Scientist: What is the target, and where does the binder sit?

Colleague: It is an anti-sigma factor antagonist from Streptomyces, and a 66-residue minibinder lies against a mostly helical patch of it. Nothing here is measured; all structures and binding outcomes are computed predictions.

Scientist: The target sequence is: MSHSHPHTRYPIPGGKKSVQHEQKGASQPIVIRVTGELDMDRAQALRVDLGEAIEAAPGSAAVTVDLSGLTFCDSSGLNVLLGARLHAQEAGHVLRLAGPPRQVLNLLEMTGAIALFPIDRTPPT

The starting binder is: NVYFSEEFYFRILILYQLGKYEELREYLRKNGFGKEDFERAKEFLEKRDPYFAEEFTRVYKEVFAQ

This is the structural model for those sequences.
């Protein structure tokens, strides 16, 4: 379960299968996979896709953004993740990040954004 | 220069999302970010990212409003 006690946020166990079409109504995490580069050119489209997935998530299910296929993320990509977090919170969900590559994890640490997300080191499978 | 720089923008949002409102107020004060800057940022964001524009409205209410 929780390790040291999640005083601040909801702990999410991580690990998930394809969710958007099989796990309706379950407490299983919803997983959204992001691949390639997340830069200014792709930020708007991803924001829309994340928003739709968040709105489609059942009940209070956690929403996990699988970053393991991401090859690049700049401040525009970080902005998408921050906005998605707030959107999820307003919709009653916790937004988790899974498998951020080293350079993405460094960006999260450098900006302090890492404190906002529960992060699963292993990508969901 | 104070508003819309990537570093300044992210610092505001991250501090707000962490609930560190005292630290956020000090950061804004130090950088001269006032009500006019907030209104300008909100108008800019409404064209690009309505969800972030709503976030800035919350920042204003929780940080600047009495």
């Amino acid at each position: 379960m929780s390790h040291s006690h999640p005083h601040t946020r909801y702990p999410i166990p991580g690990g998930k299968k394809s969710v958007q079409h099989e796990q309706k109504g379950a407490s299983q995490p919803i997983v959204i996979r992001v691949t390639g580069e997340l830069d200014m050119d792709r930020a708007q489209a991803l924001r829309v896709d994340l928003g739709e997935a968040i709105e489609a998530a059942p009940g209070s299910a956690a929403v996990t953004v699988d970053l393991s296929g991401l090859t690049f993320c700049d401040s525009s990509g970080l902005n998408v993740l921050l906005g998605a977090r707030l959107h999820a919170q307003e919709a009653g969900h916790v937004l988790r990040l899974a498998g951020p590559p080293r350079q993405v994890l460094n960006l999260l640490e450098m900006t302090g954004a890492i404190a906002l997300f529960p992060i699963d080191r292993t990508p969901p499978t | 220069n104070v508003y819309f720089s990537e570093e300044f923008y992210f610092r505001i949002l991250i501090l707000y999302q962490l609930g560190k409102y005292e630290e956020l107020r000090e950061y804004l004060r130090k950088n001269g970010f006032g009500k006019e800057d907030f209104e300008r940022a909100k108008e800019f964001l409404e064209k690009r990212d309505p969800y972030f524009a709503e976030e800035f409205t919350r920042v204003y209410k929780e940080v600047f409003a009495q």

Each trial mutates the baseline, the best binder so far. Take F10Q+I14K. F10 touches target S75, L78, N79 and L82, while I14 touches target L82, T111, G112, A113 and L116. Does the pair raise binding?

Colleague: It doesn't; predicted binding falls, and no reliable pose emerges. Burying lysine among hydrophobic residues may be costly, though the mutations aren't separated.

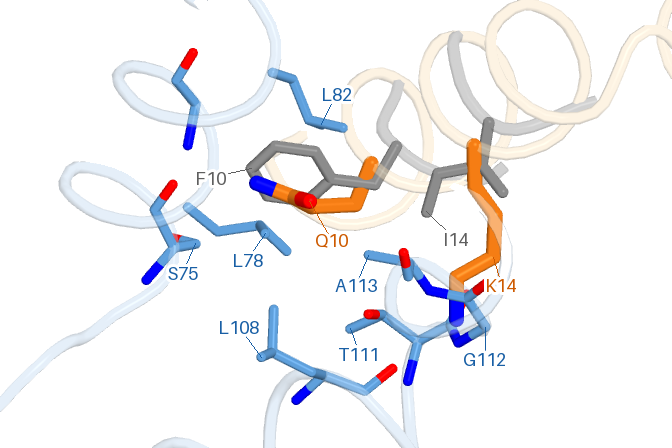
F10Q+I14K laid onto the earlier pose, with old side chains gray, new ones orange, and target residues, including L78 and L82, blue. Only one of the repeated predictions is pictured each time, with dashes for its possible hydrogen bonds; the text counts only contacts that most of the models share.

Scientist: L18 rests on target A115 and L116. How would you classify the effect of L18I?

Colleague: Predicted binding is decreased, with no dependable pose. Branching nearer the backbone may fit this patch poorly.

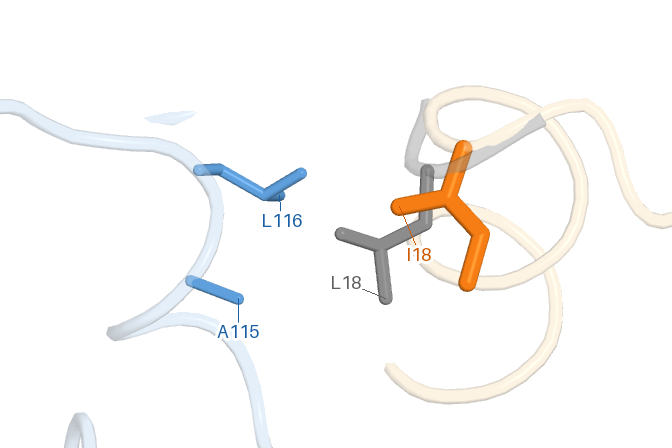
L18I beside target A115 and L116.

Scientist: R48 has no steady target contact. What consequence does R48E have?

Colleague: Essentially none for predicted binding, so the baseline stays. The pose shifts: binder Y51 reaches target Q44, but losses include binder D49's salt bridge to target R47. These changes may offset each other.

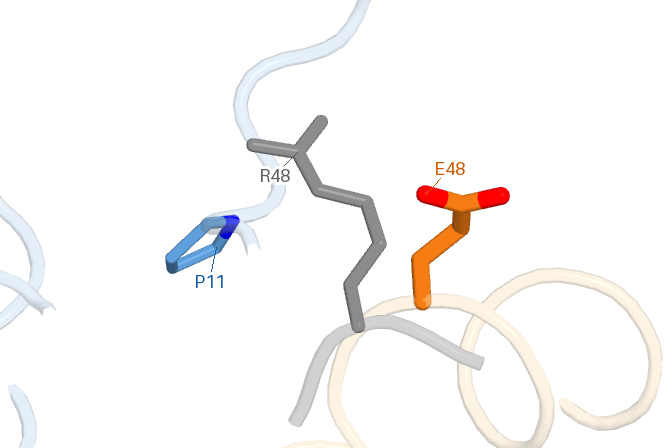
R48E near target P11, with the old binder laid onto the new pose.

Scientist: E55 lies against target L86. Does E55Q raise binding?

Colleague: It does in the prediction, and joins the baseline. Q55 hydrogen-bonds to target N79 and touches G83. An amide can donate hydrogen bonds as well as accept them, which probably suits this spot.

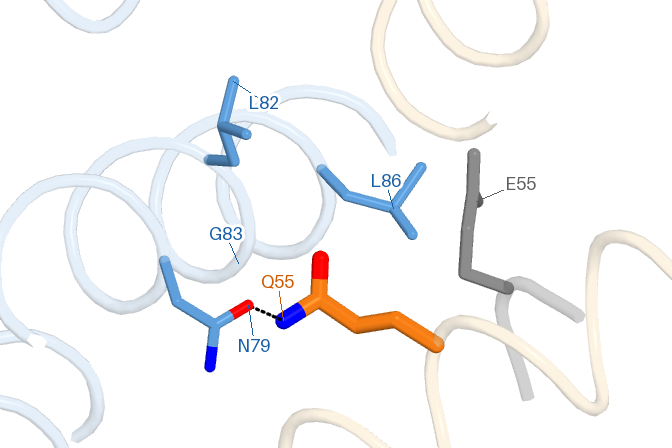
E55Q with target N79, G83 and L86.

Scientist: Q17 hydrogen-bonds to target R85 and the L82 backbone and touches L116; F52 touches target N79. How does Q17R+F52V classify?

Colleague: As a large predicted decrease, without a trustworthy pose. Arginine might repel target R85, or valine might leave a gap.

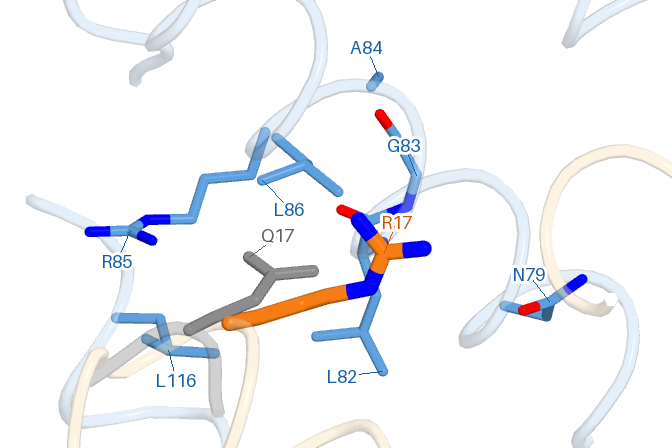
Q17R laid onto the earlier pose, near target L82, R85 and L116.

Scientist: E7 makes no lasting contact. What follows from E7L?

Colleague: Predicted binding is about unchanged, so it isn't kept. L7 reaches target M110 and T111, but the added contact brings no clear benefit.

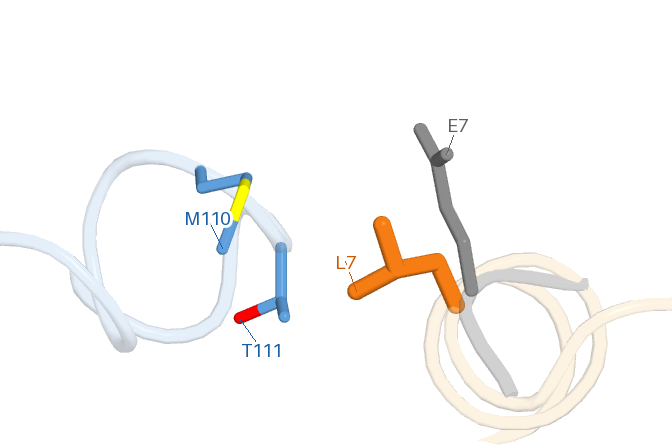
E7L beside target M110 and T111.

Scientist: F10 and I14 flank target L82, while Y51 touches target R47 and hydrogen-bonds to the G83 backbone. Does F10N+I14V+Y51D raise binding?

Colleague: It is predicted to, and becomes the baseline. In a shifted pose, N10 hydrogen-bonds to target N79 and the S75 backbone while still touching L78 and L82. V14 keeps most of isoleucine's contacts, and D51 has no steady partner. The new hydrogen bonds may help, but no single mutation can take credit.

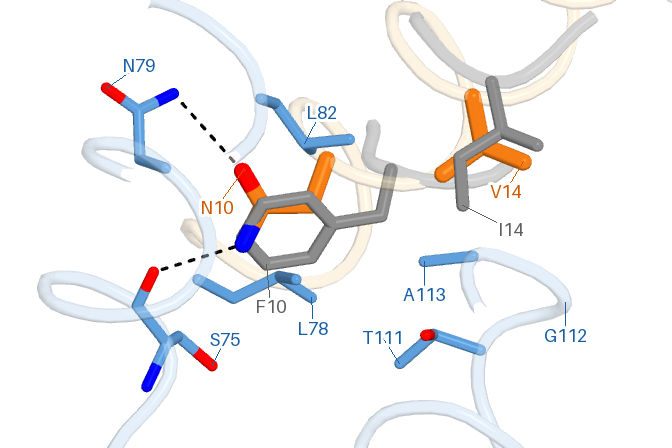
F10N+I14V with target S75, N79 and L82.

Scientist: R11 hydrogen-bonds to the target's T111 backbone, and L13 touches target L82. Classify R11P+L13F.

Colleague: Modelled binding is decreased. F13 still meets target L82, but P11 loses the hydrogen bond and probably strains the binder's first helix.

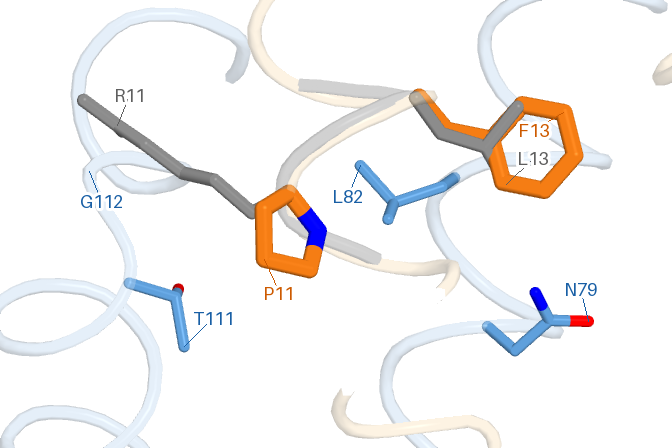
R11P+L13F near target L82 and T111.

Scientist: N10 bonds to target S75 and N79, while K20 and Y27 lack steady contacts. What does N10F+K20E+Y27F do?

Colleague: Predicted binding becomes much weaker. The pose moves, and F10 lies against target L78, N79, L82, T111 and A113 without either hydrogen bond. That loss is a plausible cause, though the other mutations may contribute.

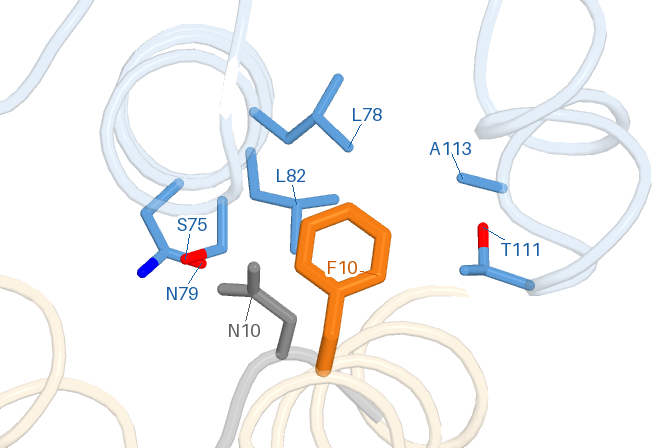
N10F among target S75, L78, N79 and L82.

Scientist: E7 now grazes target S75. Does E7L raise binding on this baseline?

Colleague: It does, by prediction, and is kept. The pose shifts, L7 meets target T111, and binder R11 and V14 also settle against T111. The same mutation was neutral earlier, so its value seems to depend on the surrounding interface.

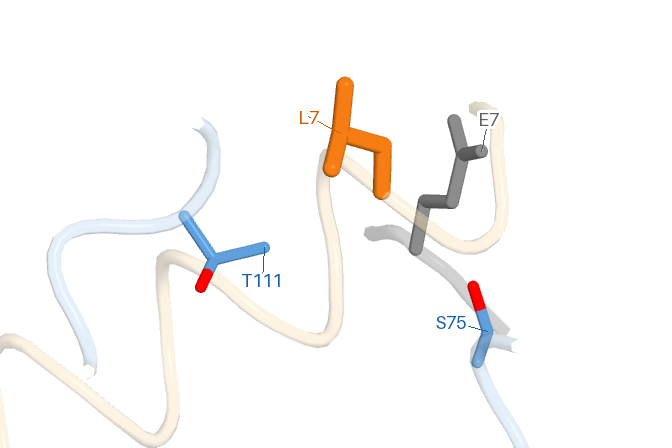
E7L with target S75 and T111.

Scientist: Neither Y3 nor F56 steadily touches the target. How would you classify Y3E+F56L?

Colleague: Computed binding is increased, and both carry forward. Neither new residue makes a steady contact, so the contacts don't explain the gain.

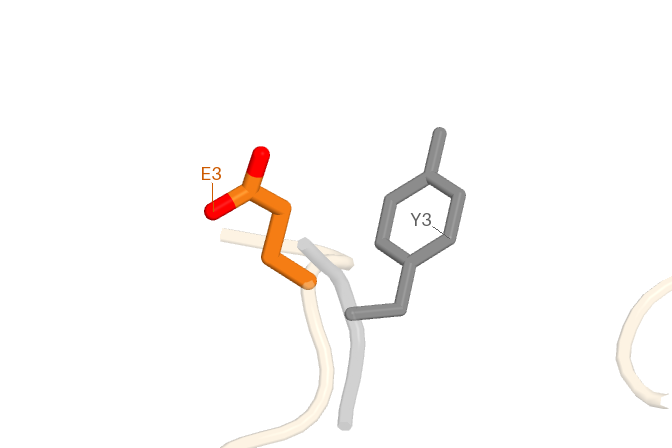
Y3E, with no target residue close enough to draw.

Scientist: L7 now rests on target M110. What is the consequence of L7K?

Colleague: Binding is predicted to weaken. K7 only brushes target S75 and M110. Methionine likely prefers a hydrophobic neighbor to a charged one.

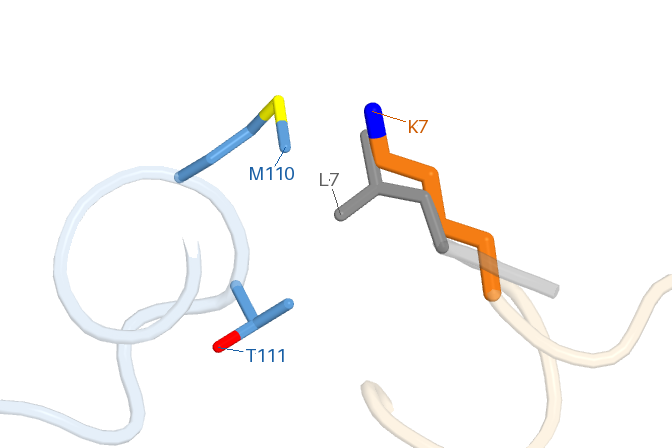
L7K beside target M110 and T111.

Scientist: Q55 hydrogen-bonds to the target's N79 backbone. Does Q55D raise binding?

Colleague: It doesn't; predicted binding drops sharply. D55 forms a salt bridge with target R47, but the N79 bond disappears, as does binder D49's own bridge to R47. Aspartate cannot donate that hydrogen bond, and may merely displace an existing charge pair.

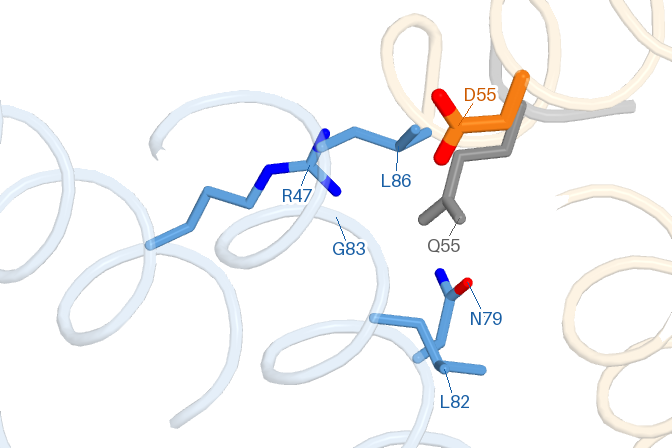
Q55D with target R47 and N79.

Scientist: F4 and K42 have no stable target contacts. Classify F4Y+K42I.

Colleague: Predicted binding is increased, giving a new baseline. Neither replacement engages the target steadily, so the contacts leave this unexplained.

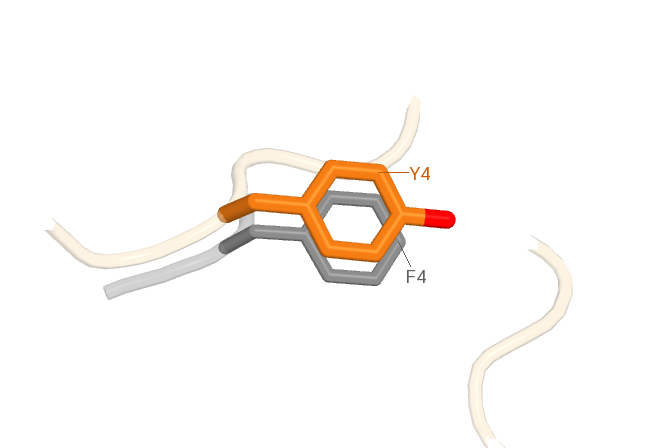
F4Y, with no target residue near enough to show.

Scientist: E6 touches target S75. Q17 hydrogen-bonds to target R85 and the L82 backbone and touches L86 and L116. F8 and Y27 lack steady contacts. What comes of E6L+F8L+Q17M+Y27F?

Colleague: Modelled binding becomes stronger, and all four are kept. M17 nestles against target L82, R85, L86 and L116, L6 makes only glancing contact, and L8 and F27 have no steady partners. Binder E3 gains hydrogen bonds to target S75, despite nearing the like-charged D74. Methionine plausibly suits the leucine-rich patch, but its contribution isn't isolated.

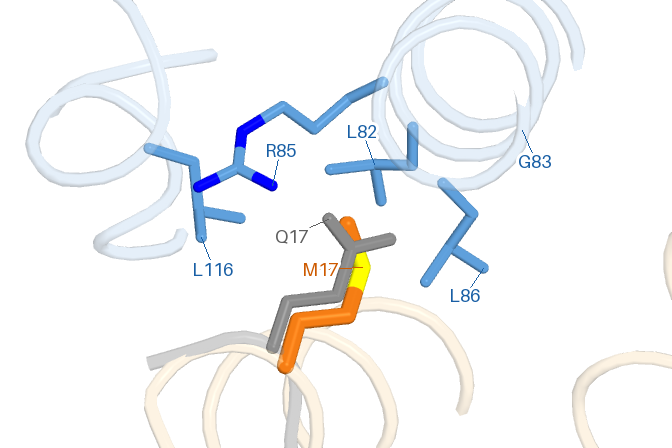
Q17M among target L82, R85, L86 and L116.

Scientist: E3 bonds to target S75, N10 to target S75 and N79, and D51 now forms a salt bridge with target R47. Does E3M+N10Q+D51V raise binding?

Colleague: No, it greatly lowers predicted binding. Q10 keeps both hydrogen bonds, but M3 loses contact, V51 touches target R47 without a salt bridge, and binder Q55 loses its bond to target N79. Those polar losses together may be responsible.

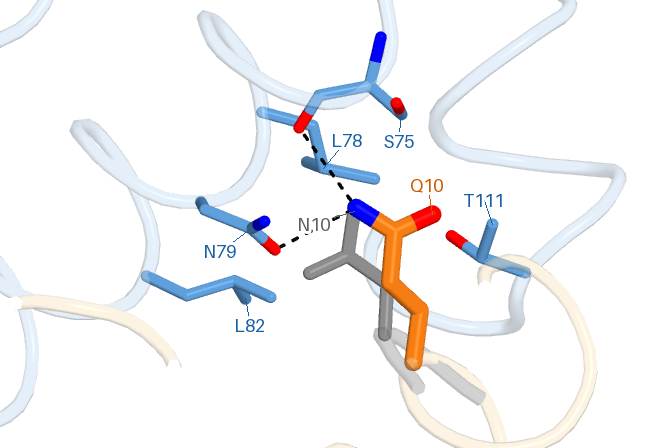
N10Q with target S75, L78 and N79.

Scientist: R58 forms a salt bridge with target E90. Is binding increased, decreased or unchanged by R58K?

Colleague: About unchanged in the prediction, so R58 stays. K58 scarcely reaches target E90, suggesting that this bridge adds little.

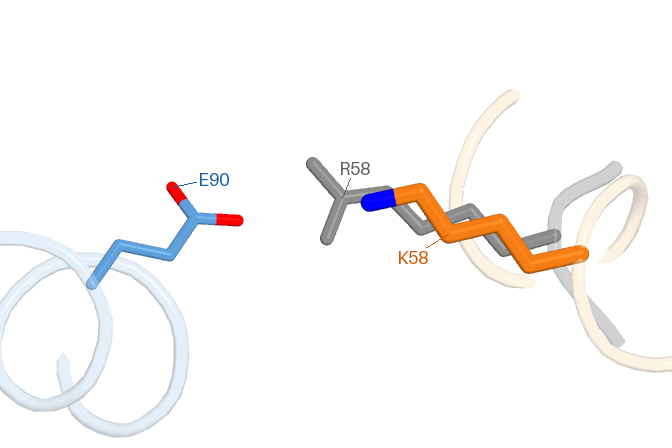
R58K beside target E90.

Scientist: L7 touches target M110, N10 and Q55 bond to target N79, and D49 pairs with target R47. What consequence does L7E+N10F+D49N+Q55Y have?

Colleague: Predicted binding becomes far weaker, with no reliable pose to inspect. Hydrophobic packing, hydrogen bonds and a salt bridge may all be disrupted at once.

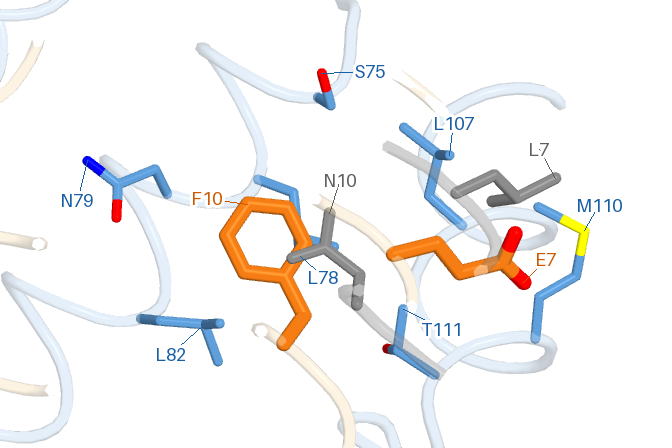
L7E+N10F near target S75, N79 and M110.

Scientist: Which design is best overall?

Colleague: The baseline carrying Y3E+F4Y+E6L+E7L+F8L+F10N+I14V+Q17M+Y27F+K42I+Y51D+E55Q+F56L. It is predicted to bind far better than the start, with a confidently modelled interface.

Its sequence is: NVEYSLLLYNRILVLYMLGKYEELREFLRKNGFGKEDFERAIEFLEKRDPDFAEQLTRVYKEVFAQ

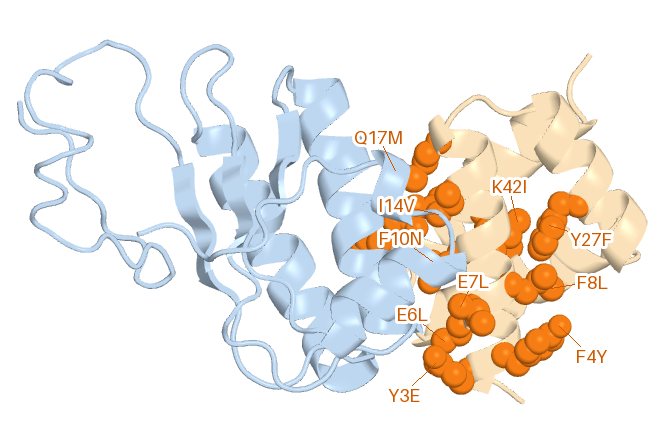
The final complex, with the target pale blue, the binder pale orange, and side chains that differ from the start as orange spheres.

Scientist: So what does this target want from a binder?

Colleague: The predictions favor a first helix with hydrophobic side chains along its contact face: L7 against target M110, and L13, V14, M17 and L18 over the patch around target L82 and L116. Beside these they favor polar partners, with binder E3 bonding to target S75, the small amide N10 to target S75 and N79, and the neutral amide Q55 to target N79. The binder's acidic D49 and D51 pair with target R47, while position 58 tolerates either arginine or lysine.

Single mutations argue against lysine at 7, isoleucine at 18 and an acid at 55. Less certainly, since they come in combinations, the predictions disfavor returning phenylalanine to 10, or placing glutamine at 10, proline at 11, lysine at 14 or arginine at 17.